The target is a bacterial carrier domain-containing protein. The site considered here is a largely helical surface on which exposed hydrocarbon side chains lie beside acidic ones, and the binder is a 63-residue miniprotein.

Target sequence: MNLYDEIAAILQDILDIEGRDITPESYLIRELGAESIDLIELAVALNGRFGVEINDDDIFLKTLRMDMKEAHQQGVEAATFLAVRFPYLGRERLRGIVADIPGGPTLKVRDIVAYLNWQIEKNRGA

Starting binder: MRERLEELADKLSREYPEFREEDFRKLLRYERVLSRAYPGASDEEILELVEELFYEINFGGLN

Here is the predicted structure of the unmutated complex.
Amino acid sequence: MNLYDEIAAILQDILDIEGRDITPESYLIRELGAESIDLIELAVALNGRFGVEINDDDIFLKTLRMDMKEAHQQGVEAATFLAVRFPYLGRERLRGIVADIPGGPTLKVRDIVAYLNWQIEKNRGA
Amino acid sequence: MRERLEELADKLSREYPEFREEDFRKLLRYERVLSRAYPGASDEEILELVEELFYEINFGGLN
């Protein structure tokens, strides 16, 4: 089972939803209805399942609005600034996040997968 | 910790008419998850987080 499938299964269990409704493009909050406790439980589950340290601010993009404000104050293009903060997300995804913020929480399943891949590769490269 | 969660449930039931007996299961779940997420936190710190999250999630806190 690949990493996406494992993460999707964990999400389905935590959120008590049918698995056929999840894709990499699914929004955790906007579409799947994840609440703060569900995100915390996800972090705990991923740590336990994969044995890697999970940083809540990083995996759930918690600092996004502050990072956008900081980029603006520094006169730096938003996606460029965010790439330093969230190196596990591609520039295309970051531009999409910047455009998507007016619609509310931007977090998608693919973002969780990207972070976890990054953390797993860091541990294996050690 | 269960005794402390029962005290919290009593407090919430007095403050919020919407609080139901079955909501105690949510407090138990929140404590379990938060204790695993923050293993170094004191019981007091965990209880504060439980109350904050319960309010945020179930009542949509206006402040």

All structures and binding outcomes here come from computed predictions, and none from measurement. In the starting model, the binder's second helix (R29, Y30, V33, L34 and R36) lies against target I37, D38, I40, E41 and V44, while its third helix (L53 and I57) meets target I37 and E35. Each variant is built on, and compared with, the best design so far, called the incumbent.

The first variant, R29Q with I57V, shows a large loss in predicted affinity. In the incumbent, binder R29 rests on target I37 and forms salt bridges with D38 and E41, while binder I57 covers target E35 and I37. Glutamine has no charge and valine is a carbon shorter, so either could be responsible. The variant has no reliably modelled binding position and is set aside.

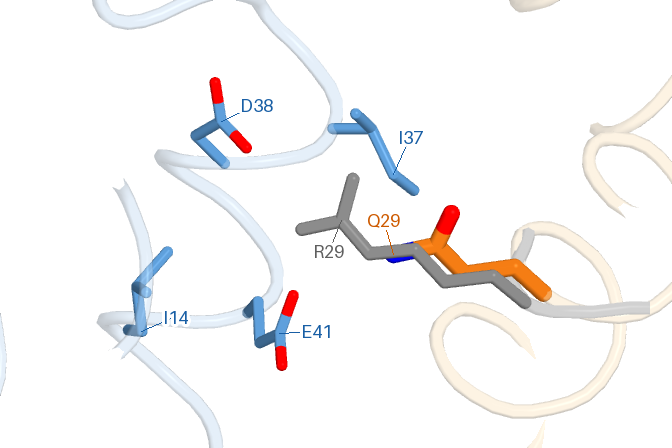
R29Q beside target I14, I37, D38 and E41, with the old side chain gray, the new one orange and target residues blue. Dashes in these pictures mark polar contacts in a single prediction; the text goes by what most predictions agree on, which may be fewer bonds.

With L47I, predicted binding holds about steady. Neither leucine nor isoleucine makes lasting contact with the target from this position in the binder's third helix, and the fold appears to tolerate the exchange of isomers. The incumbent stays.

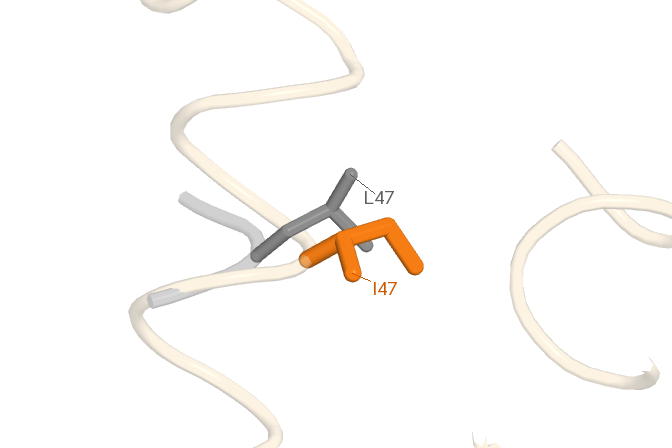
L47I, with no target residue near enough to draw.

For Y30M, predicted binding deteriorates. Binder Y30 lays its ring against target I37, but with methionine the complex cannot be modelled with confidence. A flexible hydrophobic chain seems an inadequate substitute for tyrosine, which is retained.

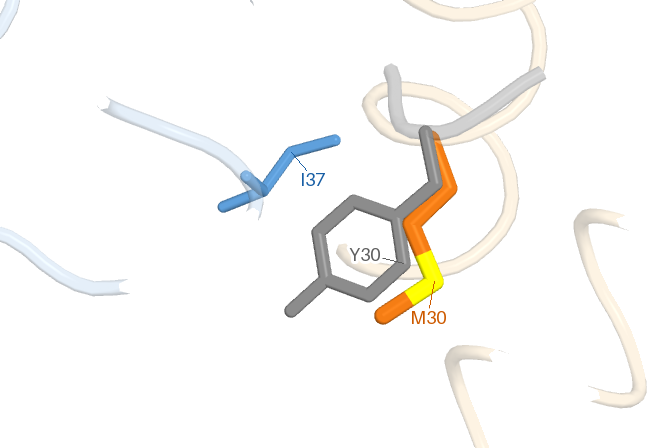
Y30M beside target I37.

Substituting R36M and L53A together strengthens predicted binding. Binder position 36 still lies on target V44, now offering an uncharged side chain to that hydrocarbon surface. Alanine at binder position 53 gives up leucine's contact with target I37, while binder L34 comes into contact with it. Better matched chemistry or freer packing could explain the gain, and the substitutions cannot be credited separately. This variant becomes the incumbent.

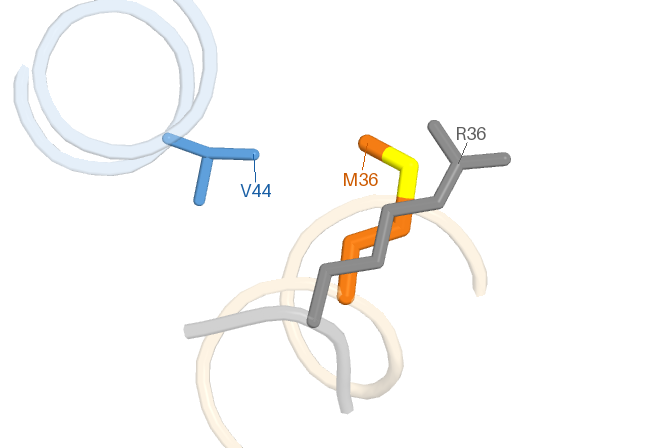
R36M beside target V44.

Variant E56D with I57V shows a large loss in computed affinity. Binder E56 hydrogen bonds to target S36, which the shorter aspartate only grazes. Valine at 57 keeps target E35 but no longer reaches I37. The binder shifts, and its R29 also loses I37. Shortening these neighbors together probably loosens the third helix's hold, and neither change is kept.

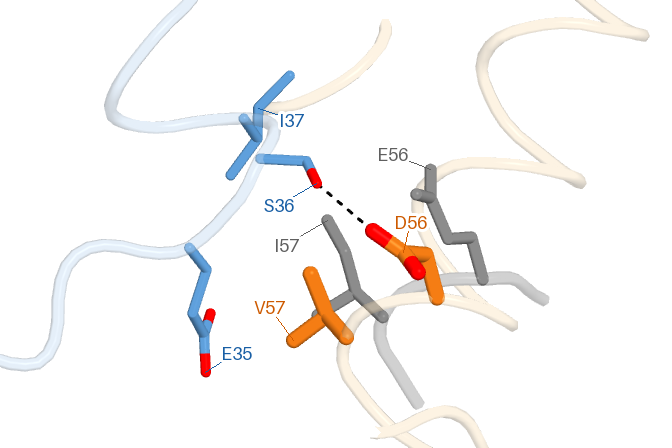
I57V and E56D beside target E35, S36 and I37.

With M36Q, expected binding is essentially unchanged. Glutamine lies against target V44 much as methionine does, although binder R29 loses its contact with target I37. Position 36 thus appears to accept either a polar or a nonpolar neutral chain of this length. The incumbent keeps methionine.

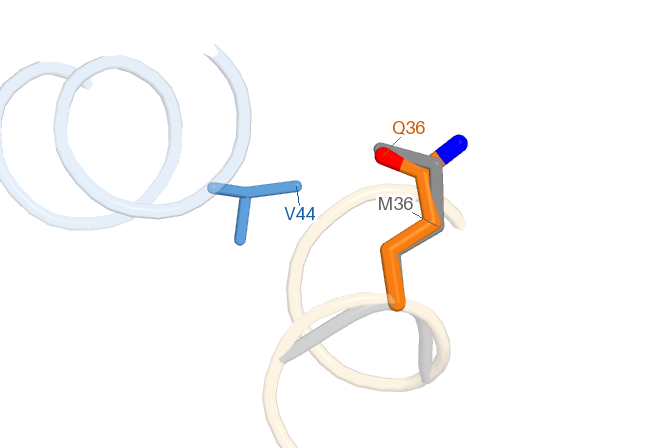
M36Q beside target V44.

For Y30F, predicted binding deteriorates sharply. Phenylalanine preserves the ring that binder Y30 sets against target I37, yet no dependable binding arrangement emerges. Both replacements tried here lack the hydroxyl, which suggests that it matters, though the contacts do not reveal why. Y30 stays.

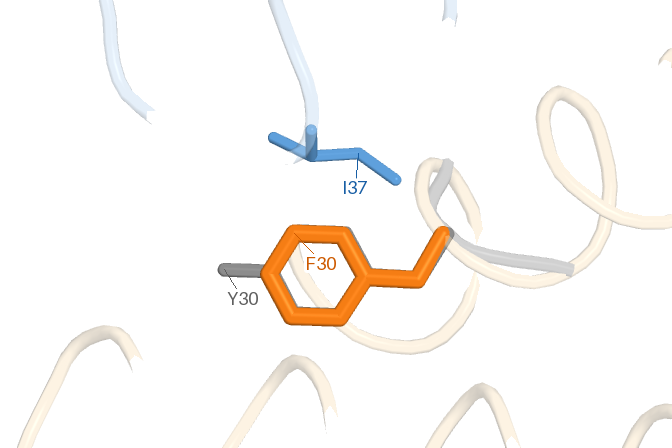
Y30F beside target I37.

The pair V33A and A37T greatly weakens modelled binding. Binder V33 sits among target I37, I40 and E41, whereas binder A37 only brushes target I40 and V44. Alanine at 33 removes central packing surface, and threonine at 37 brings a β-branched side chain that helices generally disfavor. Either might explain why the binder's placement becomes uncertain, and the pair is dropped.

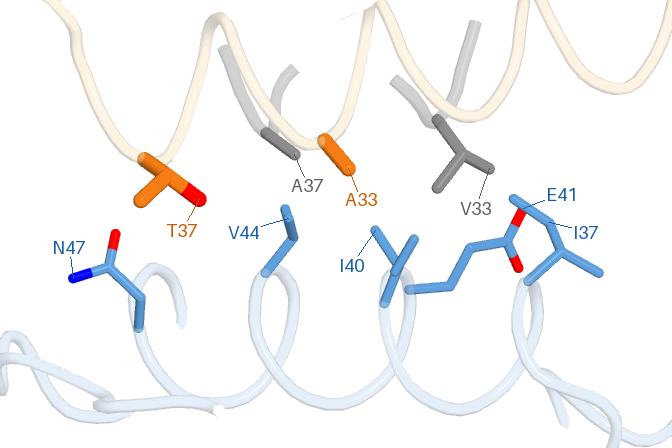
V33A and A37T beside target I37, I40, E41, V44 and N47.

Variant L34F brings a loss in predicted affinity. Binder L34 touches target I37, and phenylalanine extends that contact to I40. The contacts alone do not explain the loss, although a bulky, rigid ring could disturb the fit nearby. Touching more of the target is not necessarily an advantage, and leucine is retained.

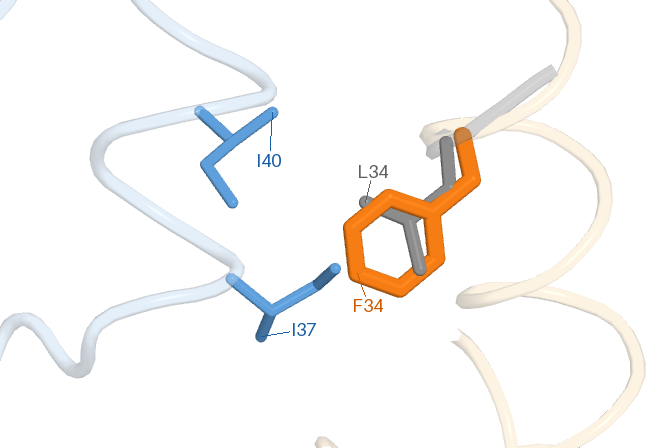
L34F beside target I37 and I40.

With A53T and N63P, predicted binding improves. Threonine restores contact between binder position 53 and target I37, using a smaller side chain than the original leucine. Position 63, at the binder's C-terminus, has no lasting target contact as either asparagine or proline. The new packing is a plausible cause, but an indirect effect of proline cannot be excluded. Both substitutions enter the incumbent.

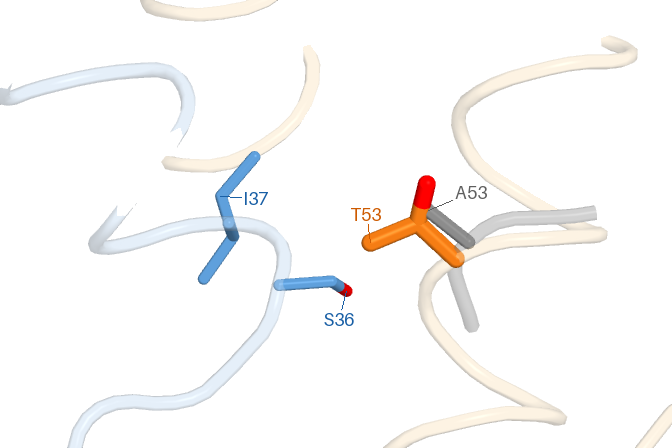
A53T beside target S36 and I37.

For R29Y with I57D, expected binding falls steeply. Binder Y29 still meets target I37 and hydrogen bonds to E41, but the salt bridges to D38 and E41 are gone. Binder D57 hydrogen bonds to target S36 and the backbone of S36 and I37, while giving up packing on I37 and placing a negative charge near E35. Binder L34 also loses I37. The new hydrogen bonds apparently cannot repay the lost packing and poorer charge pairing, so the incumbent stands.

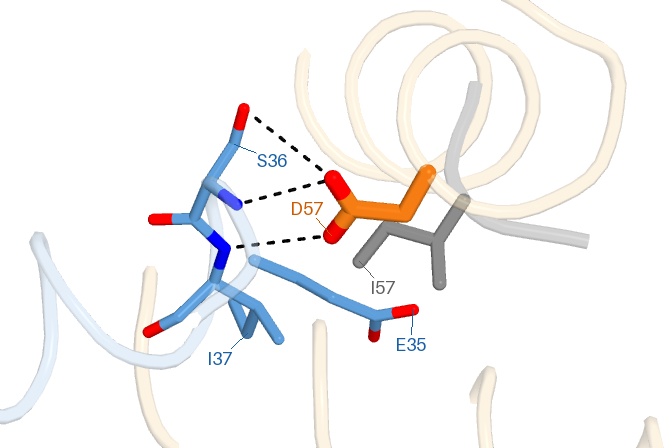
I57D beside target E35, S36 and I37.

Combining L34M with I57V weakens predicted binding. Binder position 34 trades target I37 for I40, and valine at 57 again touches E35 without reaching I37. Both substitutions withdraw cover from the same exposed isoleucine, a likely reason for the loss. Neither is carried forward.

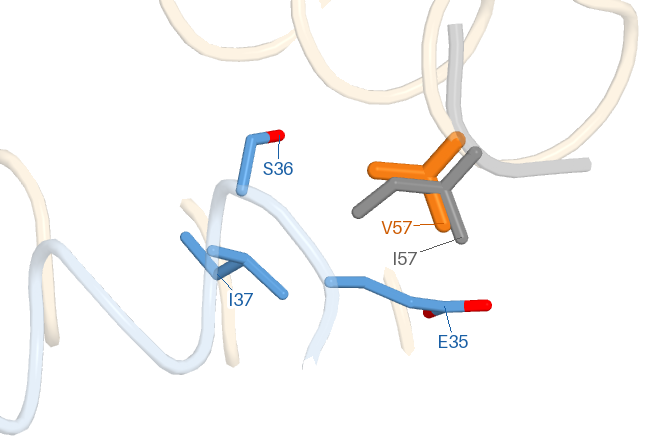
I57V beside target E35, S36 and I37.

Variant L34F with I57Y shows a large loss in modelled affinity. Aromatic rings replace two aliphatic binder residues that border target I37, and the complex no longer has a well-defined arrangement. Crowding is a reasonable guess. Since L34F alone was unfavorable in an earlier incumbent, the loss cannot be assigned wholly to tyrosine. The variant is discarded.

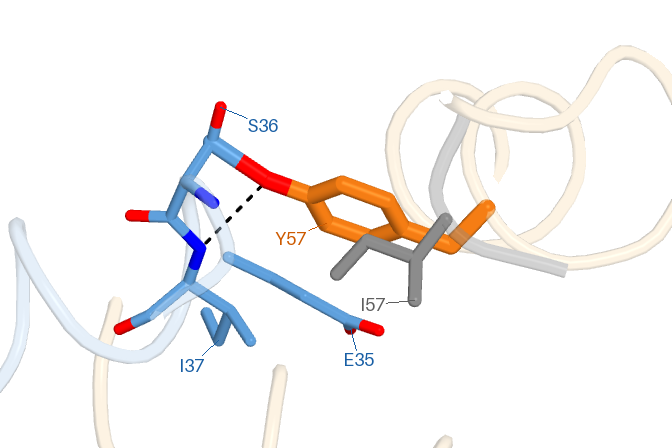
I57Y beside target E35, S36 and I37.

With I57M, predicted binding weakens markedly. Methionine touches target E35 and I37 just as isoleucine does, so the contacts offer no explanation. This single substitution suggests that hydrophobicity is not enough at binder position 57, and that the compact, branched shape of isoleucine matters. I57 remains.

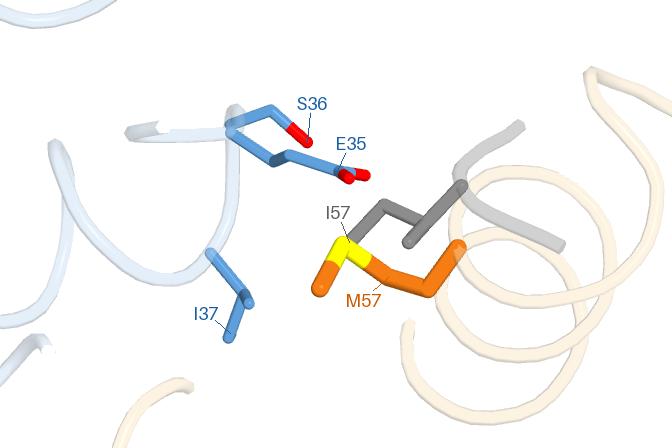
I57M beside target E35, S36 and I37.

For A37K with I57E, computed binding deteriorates. Lysine at binder position 37 packs against target I40 and V44, which alanine hardly reaches, and forms a salt bridge with target D56. Glutamate at 57 hydrogen bonds to target S36, but leaves I37 and brings like charge near E35. Binder L34 also loses target I37, and binder E56 loses its bond to S36. These costs may mask a benefit from lysine, but the pair does not separate the two. The incumbent is unchanged.

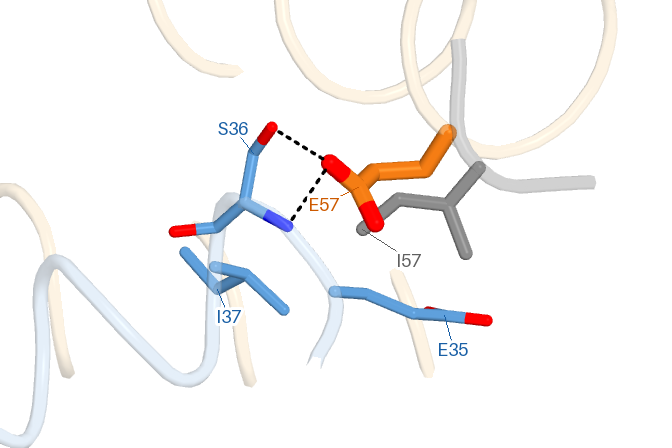
I57E beside target E35, S36 and I37.

The substitution A37R strengthens predicted binding. Where the binder's alanine made only glancing contact, arginine stretches along target I40, A43 and V44. It also hydrogen bonds to the backbone of target I54 and forms a salt bridge with target D56. The side chain seems to suit both parts of this surface, with a hydrocarbon stem for the nonpolar patch and a charged tip for the polar groups beyond. This variant becomes the incumbent.

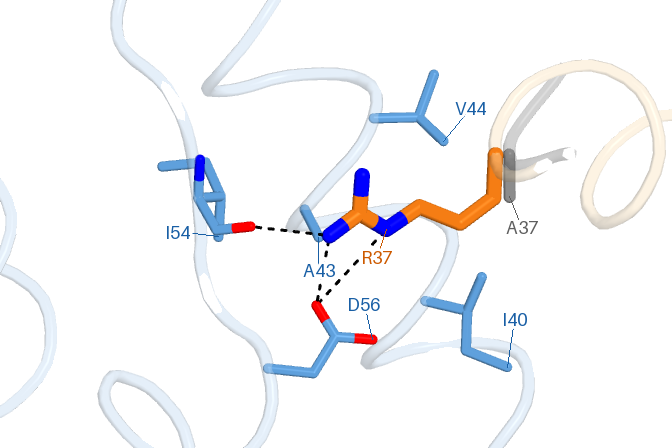
A37R beside target I40, A43, V44, I54 and D56.

Variant R37Y brings a large loss in expected affinity. The binder's tyrosine still covers target I40, A43 and V44 and hydrogen bonds to target D56, but it loses the salt bridge and the bond to the I54 backbone. With the same nonpolar residues contacted, the comparison points to arginine's charged tip as the important difference. R37 is kept.

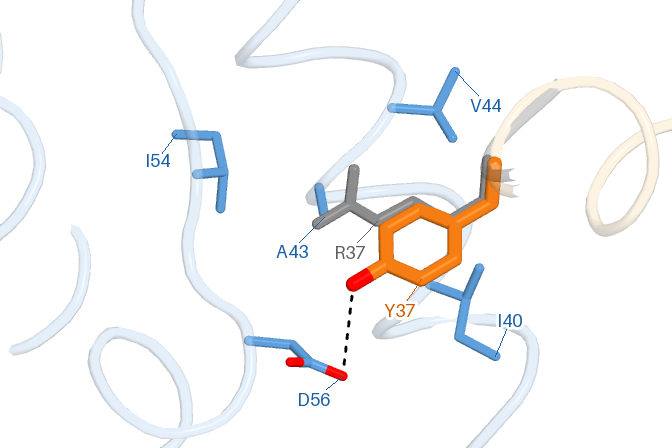
R37Y beside target I40, A43, V44, I54 and D56.

With L34R and E56R, predicted binding weakens greatly. In this incumbent, binder L34 only skims target I37 and I40, and binder E56 hydrogen bonds to target S36. The double variant finds no convincing binding position. Arginine at 34 puts charge beside a hydrophobic patch, while arginine at 56 may disrupt the serine contact. Adding positive charge is evidently no general recipe for this acidic site, and the incumbent stands.

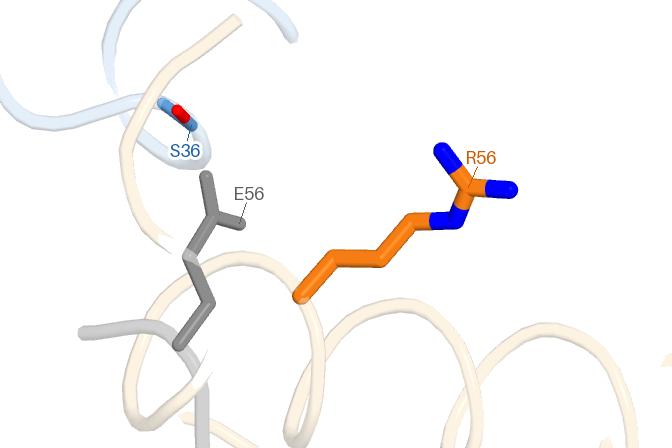
E56R beside target S36.

The best design overall is therefore the A37R variant. It differs from the start by R36M, A37R, L53T and N63P, and its predicted binding is far stronger, with a confidently modelled interface.

Final binder: MRERLEELADKLSREYPEFREEDFRKLLRYERVLSMRYPGASDEEILELVEETFYEINFGGLP

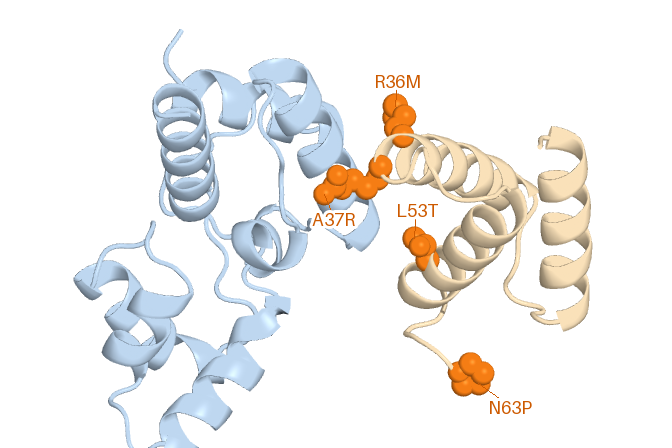
The final complex, with the target pale blue, the binder pale orange and side chains that differ from the start shown as orange spheres.

The predictions favor a binder that closely surrounds target I37 and places positive charge where it can reach specific carboxylates. Binder Y30, V33, T53 and I57 supply the packing, with tyrosine preferred at 30, isoleucine at 57 and, more tentatively, valine at 33 and threonine at 53. R29 adds to that cover while pairing with target D38 and E41, and R37 crosses target I40, A43 and V44 to reach D56 and the I54 backbone. Binder E56 provides a hydrogen bond to target S36, and position 36 can cover target V44 with either methionine or glutamine.

The same predictions disfavor removing the tyrosine hydroxyl at binder position 30, placing phenylalanine at 34, or exchanging the arginine at 37 for tyrosine. On the evidence of paired substitutions, they also argue against removing the charge at 29, shortening the side chains at 33, 56 or 57, and setting an acidic residue next to target E35.